How does a protein grip a helical surface that offers mostly alanine, proline, leucine and glycine, with only a few charged groups? Such a site has few side chains to hydrogen bond with, and its small nonpolar ones give little area to bury. That is the problem posed here by a DUF4111 domain-containing protein from Streptomyces, and the binder is a nanobody.

Target sequence: MPAEDVARAVVAGVPGLLGELAEDTRNVLLTLARAWVTLDTGAVVPKGAAAGWALGRLPGEHRPALAHAREVYLGEAEENWGRVGPGRVADCAAYLAGRVRELAPGSG

Starting nanobody: QVQLQESGGGLVQAGGSLRLSCAASGSSFVIISAGWYRQAPGKEREFVAGIDLFGPTDYADSVKGRFTISRDNAKNTVYLQMNSLKPEDTAVYYCAVRVLNPETATVGPGDEYDYWGQGTQVTVSS

Co-folded model of the target and the binder:
């Protein structure tokens, strides 16, 4: 587990990150995945590895958006969020943010 | 809570143009999708145009090629550019949005809009 100060800072940044969803979709999803693995395991890993870790733990309906983000980040696909769909993107972002918030110190 | 304020309506001659604006204000929110609807007196409300995070999604057949929906995320504003207006375009125009609340990380139901505006009158004279 990271220090409580670091965990609080990560969680405090989530609302601002979600505010960028439309303009910076790939980075928002990857950063949330990285936040999740960091808070869950204490390990700091590259965004591609973080996305891979999260993909193994996501419900199936949320995997397409994060998988696309990871593939684009790794240079394996052209970025096309229209093909994924805005609903899937929004639902995936909300789910990832929820996992991060659940790991906050003192979370209810 | 999010409030929507439409503006830009008015009286215009057939063949003219108007640009409607839908300004969203309120607590922390991200517009996931938005739409313009219209209702003429004695008629049912009808879909005009839709837009999501990634651009325009659809237009009613009656407005294709004449109307363009767009958005400015920095201003939290959705627009409807209305060209080549016809008397049958006369109606009250409403905007509606579906939002993500970044503070709670929650999204409204995918099959409905969360907030609706009060409407702006567009009147096209012959």
């Amino acid at each position: 587990m990271p220090a409580e100060d670091v965990a609080r800072a990560v969680v405090a940044g989530v609302p601002g990150l979600l505010g960028e969803l439309a303009e910076d979709t790939r980075n928002v999803l990857l950063t949330l995945a990285r936040a999740w693995v960091t808070l869950d395991t204490g390990a700091v890993v590259p965004k591609g590895a973080a996305a891979g870790w999260a993909l193994g733990r996501l419900p199936g309906e949320h995997r397409p958006a994060l998988a696309h983000a990871r593939e684009v980040y790794l240079g394996e696909a052209e970025e096309n969020w229209g093909r994924v769909g805005p609903g899937r993107v929004a639902d995936c972002a909300a789910y990832l943010a929820g996992r991060v918030r659940e790991l906050a110190p003192g979370s209810g | 809570q999010v409030q929507l304020q439409e503006s830009g309506g008015g009286l215009v001659q057939a063949g003219g143009s108007l640009r409607l604006s839908c300004a969203a204000s309120g607590s922390s929110f991200v517009i996931i999708s938005a739409g313009w609807y219209r209702q003429a007196p004695g008629k049912e409300r009808e879909f005009v145009a839709g837009i999501d995070l990634f651009g325009p999604t659809d237009y009613a057949d009656s407005v294709k090629g004449r109307f363009t929906i767009s958005r400015d995320n920095a201003k939290n504003t959705v627009y409807l550019q209305m060209n080549s207006l016809k008397p049958e375009d006369t109606a009250v125009y409403y905007c509606a949005v579906r939002v993500l609340n970044p503070e709670t990380a929650t999204v409204g139901p995918g099959d409905e809009y969360d907030y609706w505006g009060q409407g702006t009158q567009v009147t096209v004279s012959s």

All structures and binding effects here are computed predictions, not laboratory measurements. Numbering runs sequentially along each chain, without an antibody scheme, and CDR1, CDR2 and CDR3 are the nanobody's binding loops. Every change is made in the binder, and each mutant is compared with the template, the best design so far.

What happens with D52M and F54W in CDR2, plus A105L in CDR3?

Prediction: The mutant scores below the template. In the starting binder, Asp52 rests on target Pro86, Phe54 meets target Trp81, Pro86 and Val89, and Ala105 grazes the surface near target Ala97. All three replacements are larger, so crowding is plausible, but the mutant cannot be placed reliably enough to tell.

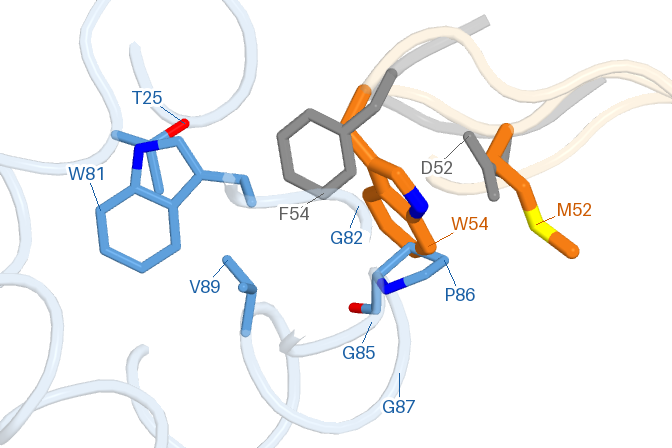
F54W and D52M are overlaid on the template's pose near target Trp81, Pro86 and Val89, with old side chains gray, new ones orange and target residues blue. In every panel, a dashed line is a polar contact in that particular model; only those that persist from model to model count as bonds in the text.

How does F54L fare alongside the CDR3 changes R98H and L100G?

Prediction: The combination is computed to be unfavorable. Binder Leu100 lies against target Leu18, while binder Arg98 only brushes target Gly87 and Asp91. Glycine removes the leucine side chain and F54L removes an aromatic ring, so lost nonpolar contact may be the cost, though the new arrangement is uncertain.

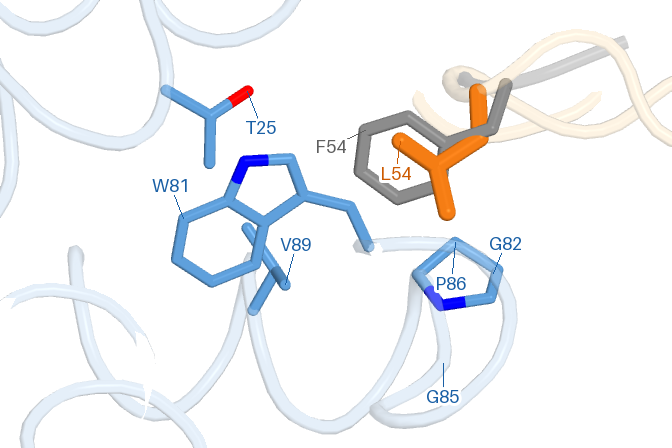
F54L is overlaid on the template's pose beside target Trp81, Pro86 and Val89.

What does V30A, in CDR1, do alone?

Prediction: It is predicted to destabilize the complex. Binder Val30 covers target Gly19, where the lack of a side chain leaves the helix backbone accessible. Alanine may be too short to reach it, although no dependable model of the mutant confirms this.

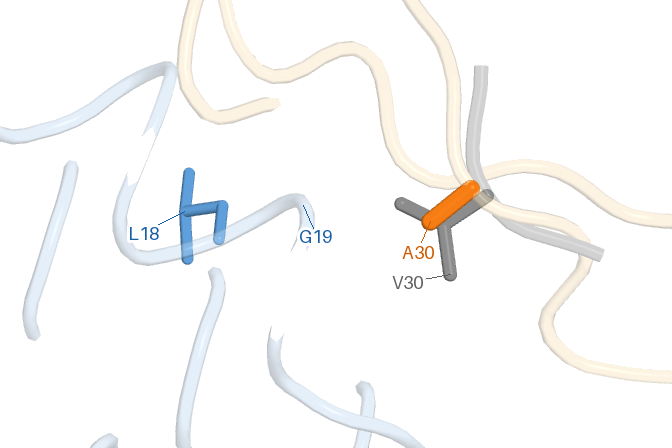
V30A is shown with target Leu18 and Gly19.

What if CDR3 gains two aromatic rings through P102Y and V107F?

Prediction: Predicted affinity is lower. Binder Pro102 sits against target Pro15 and Leu18, and binder Val107 against target Ala90. The rings may need more room than these spots allow, but their placement is unresolved and neither is tested alone.

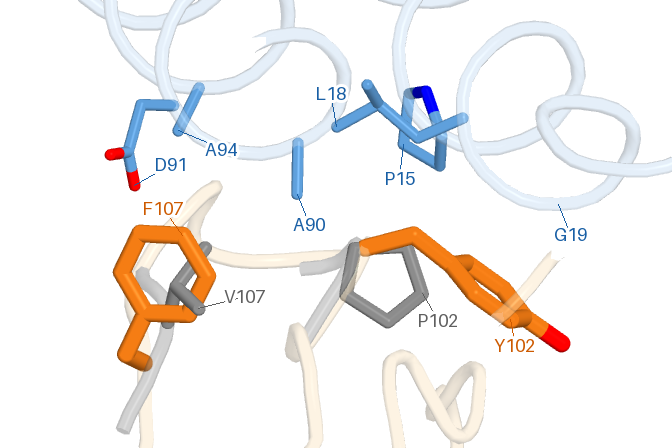
P102Y and V107F appear with target Pro15, Leu18 and Ala90.

How does the complex respond to L53R in CDR2?

Prediction: This change is predicted to be damaging. Binder Leu53 nestles among target Leu21, Ala22 and Pro86, all nonpolar. Arginine's position cannot be assigned, but a reasonable inference is that these neighbors offer its charge nothing to replace the surrounding water.

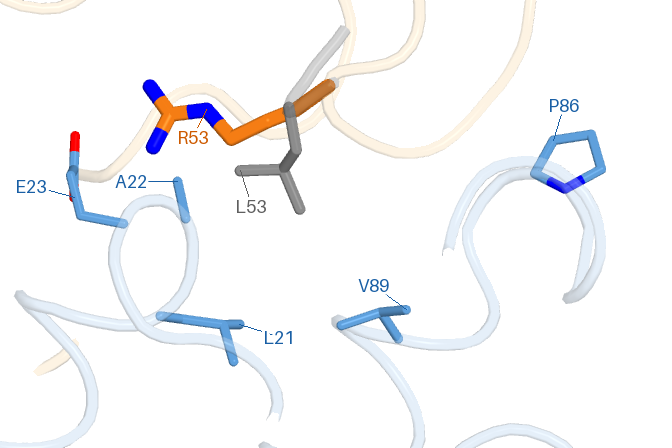
L53R is drawn beside target Leu21, Ala22 and Pro86.

What comes of combining F54L, L100K and P102L?

Prediction: Together they score below the template. Binder Leu100 and Pro102 both lean on target Leu18, so lysine would bring a charge to a nonpolar contact, while the ring beside target Trp81 also goes. With no reliable structure for the mutant, the blame cannot be divided.

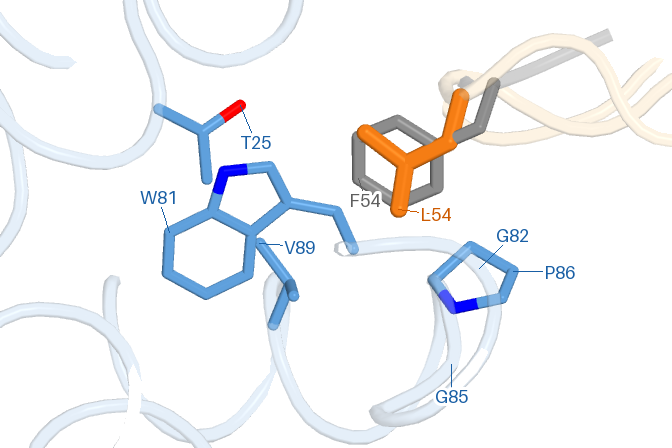
F54L is laid onto the template's pose near target Thr25, Trp81 and Val89.

What about I32D in CDR1 with L100F and T104S in CDR3?

Prediction: The set is computed to be unfavorable. Binder Ile32 touches target Ala90, and binder Thr104 has a backbone hydrogen bond with target Arg101. Serine could in principle keep that bond, so a charge beside target Ala90 or a ring crowding target Leu18 seems a likelier cause. The mutant's own contacts are uncertain.

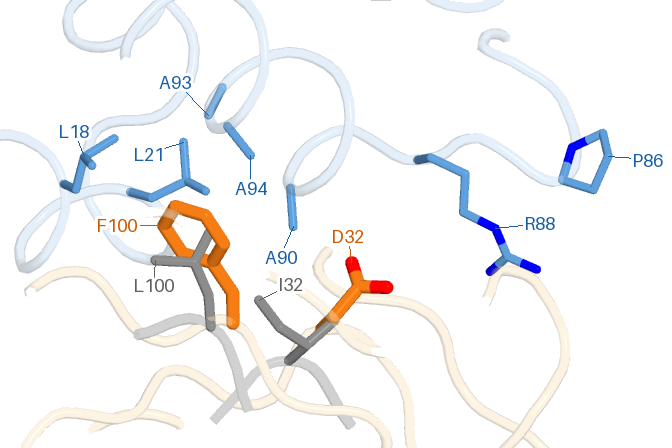
L100F and I32D are shown with target Leu18, Ala90 and Ala94.

Where do I32M, L53A and F54V leave the design?

Prediction: They are predicted to be tolerated, scoring about level with the template, which is kept. The original side chains cover much of the site, including target Leu21, Trp81 and Ala90. The replacements stay nonpolar, which may help, but without a trustworthy pose the contacts do not explain why shrinking two of them costs so little.

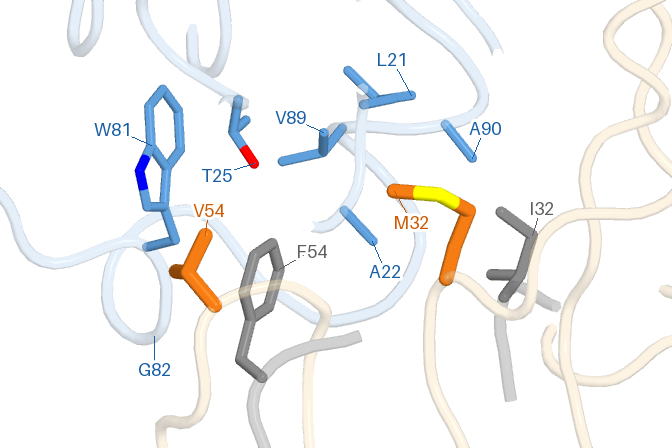
F54V and I32M appear near target Trp81, Val89 and Ala90.

What does P102A do alone?

Prediction: It is predicted to be advantageous, and this mutant becomes the template. Binder Ala102 keeps proline's contacts with target Pro15 and Leu18. Nearby, binder Leu100 gains target Ala94, and binder Glu103 trades its contact with target Pro15 for a backbone hydrogen bond with target Arg101. Proline's ring restricts the backbone, so removing it may let CDR3 settle more closely.

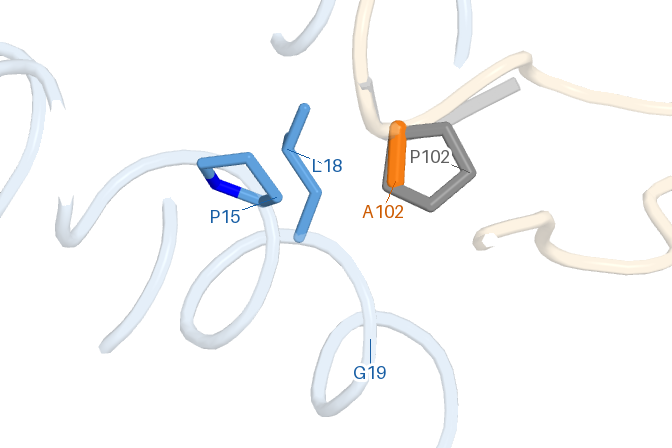
P102A is drawn with target Pro15, Leu18 and Gly19.

How do D52N, R98F and V107I affect this template?

Prediction: Predicted affinity is much lower. Binder Asp52 rests on target Pro86, while binder Arg98 and Val107 only skim the area around target Asp91. Removing two charges might disturb electrostatic attraction or the loops' own shape. No reliable pose emerges, and these light contacts do not account for so large a loss.

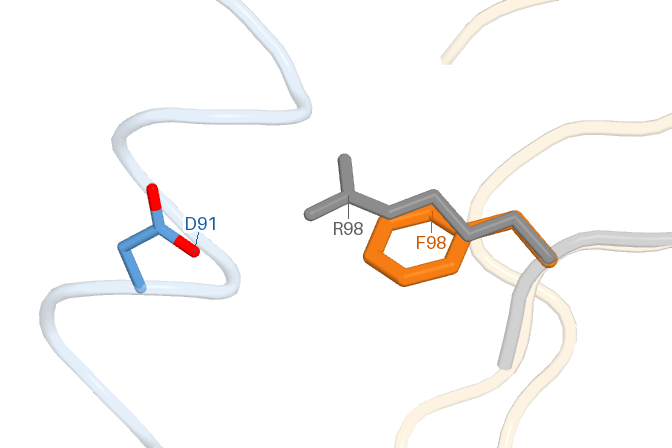
R98F is overlaid on the template's pose beside target Asp91.

What follows from A105D in CDR3?

Prediction: The change is predicted to destabilize the complex. In this template, binder Ala105 fits against target Ala97, whereas aspartate finds no lasting contact. The binder shifts, its Ala102 leaves target Pro15, and its Glu103 loses the bond with target Arg101. A larger, charged group probably cannot occupy this close nonpolar contact.

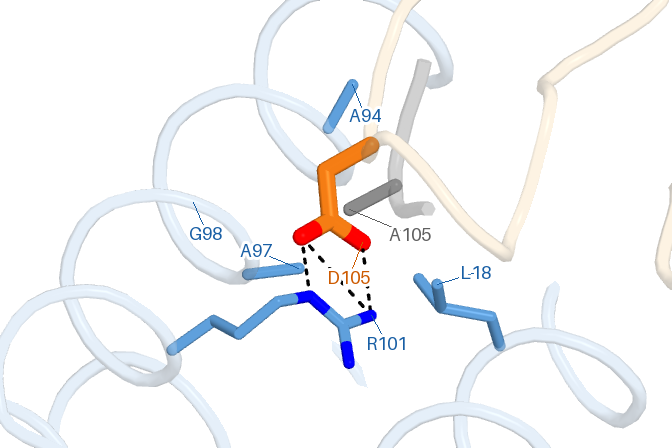
A105D is shown with target Ala94, Ala97 and Arg101.

What is the effect of pairing V30E with V107A?

Prediction: The pair is computed to be strongly unfavorable. Both binder valines now make only glancing contact, Val30 with target Leu18 and Gly19, and Val107 with target Ala90, Asp91 and Ala94. Added charge and lost nonpolar bulk may both matter, but the mutant's pose is uncertain and the size of the loss is unexplained.

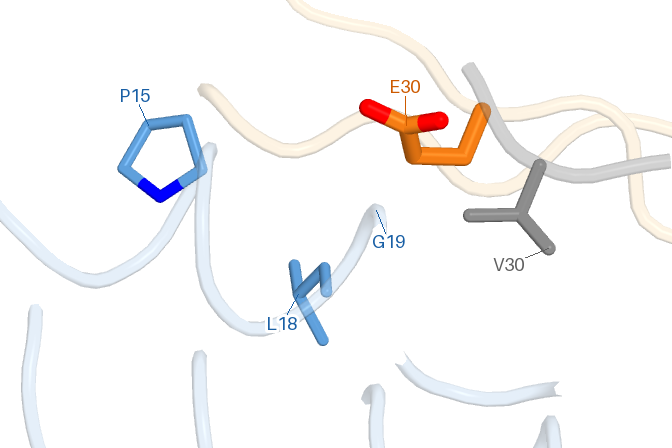
V30E appears beside target Pro15, Leu18 and Gly19.

What happens when CDR3 takes E103K and T104N?

Prediction: The mutant scores far below the template. Binder Glu103 has the backbone hydrogen bond with target Arg101, which binder Thr104 lightly touches. Lysine reverses the charge near that arginine and may repel it. This remains an inference, since the asparagine comes with it and the new geometry is unresolved.

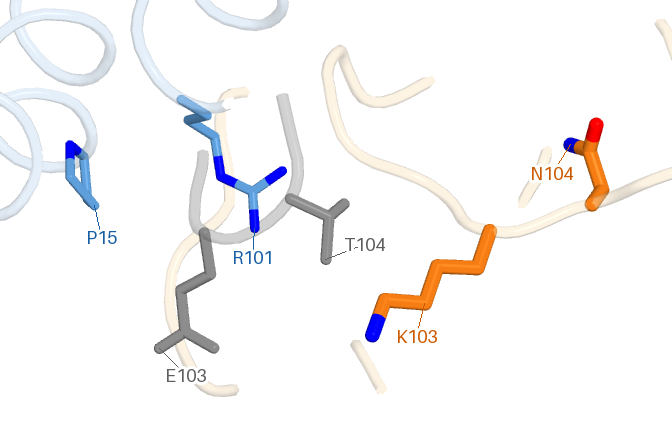
E103K and T104N are laid onto the template's pose near target Pro15 and Arg101.

How do A102M and T104V fare together?

Prediction: They are predicted to be damaging. Binder Met102 keeps target Pro15 and Leu18 and adds Gly19, while binder Val104, like threonine, just grazes target Arg101. Binder Glu103 regains target Pro15, but binder Leu100 loses target Ala94. The longer methionine may prop the loop away from that spot, so extra contacts need not mean a better fit.

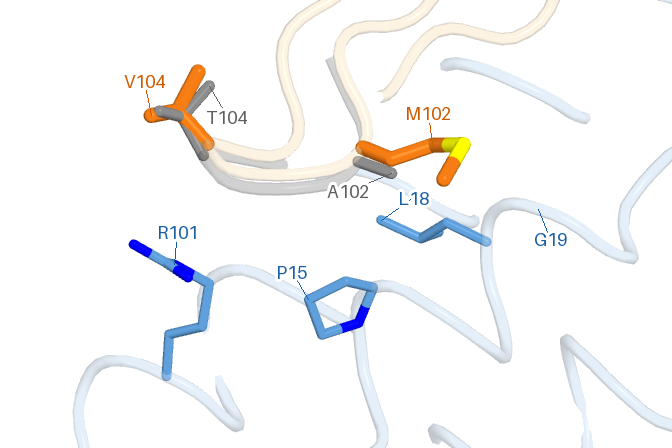
A102M and T104V are drawn with target Pro15, Leu18, Gly19 and Arg101.

What of S33Y in CDR1 combined with T104I?

Prediction: Predicted affinity is higher, and both changes enter the template. Binder position 33 has no persistent target contact as either serine or tyrosine. The backbone hydrogen bond with target Arg101 passes from binder Glu103 to Ile104. That suggests a small loop adjustment, though neither change can be credited separately.

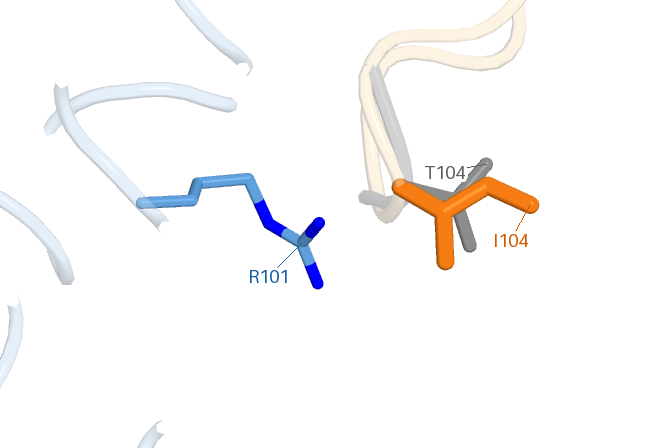
T104I is shown beside target Arg101.

What results from Y33S and I104T together with P56G in CDR2?

Prediction: The mutant is predicted to stabilize the complex and becomes the template. The restored binder Thr104 again only grazes target Arg101, and the backbone hydrogen bond returns to binder Glu103. Binder positions 33 and 56 make no steady contact before or after. Because two changes are reversions, P56G alone separates this mutant from the lower-scoring P102A template. Glycine may free CDR2 to fit better, but contacts do not explain the gain.

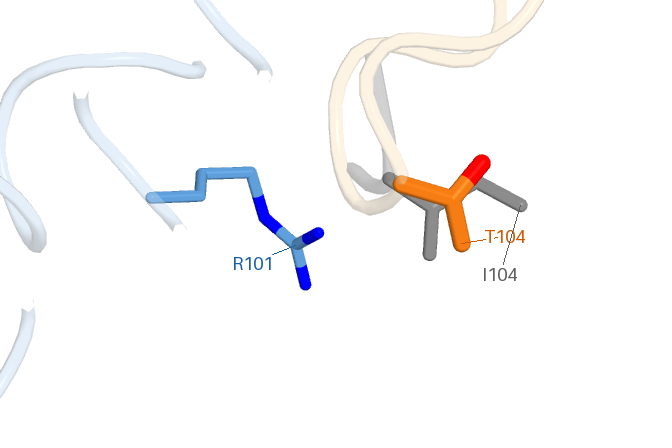
I104T is shown beside target Arg101.

The best design overall carries P56G and P102A. It scores far above the starting nanobody, and its interface is predicted with moderate confidence.

Final nanobody: QVQLQESGGGLVQAGGSLRLSCAASGSSFVIISAGWYRQAPGKEREFVAGIDLFGGTDYADSVKGRFTISRDNAKNTVYLQMNSLKPEDTAVYYCAVRVLNAETATVGPGDEYDYWGQGTQVTVSS

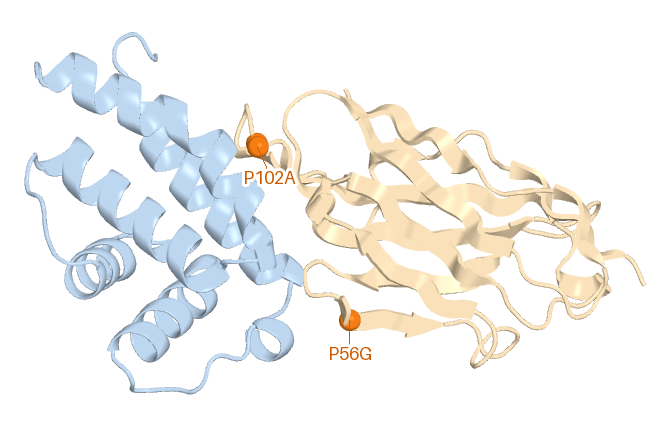
The whole final complex shows the target in pale blue and the binder in pale orange, with side chains that differ from the start as orange spheres.

The predictions favor a binder that covers this site with nonpolar side chains. Binder Leu53 lies on target Leu21 and Ala22, binder Phe54 on target Thr25, Trp81, Pro86 and Val89, and binder Ile32 on target Ala90, although a different nonpolar trio is tolerated. Binder Asp52 adds a contact with target Pro86. In CDR3, the favored pattern is Leu100 spanning target Leu18 and Ala94, a small Ala102 against target Pro15 and Leu18, and a small Ala105 against target Ala97. Hydrogen bonds join binder framework residue Asn73 to target Glu23 and, through the backbone, binder Glu103 to target Arg101.

The predictions also favor keeping binder Val30 and replacing the loop prolines with Gly56 and Ala102. They argue most directly against arginine at binder position 53 and aspartate at 105, both charges at nonpolar contacts. With less certainty, because those changes come in groups, they also argue against bulk at 102, replacing Leu100, and a positive charge at 103.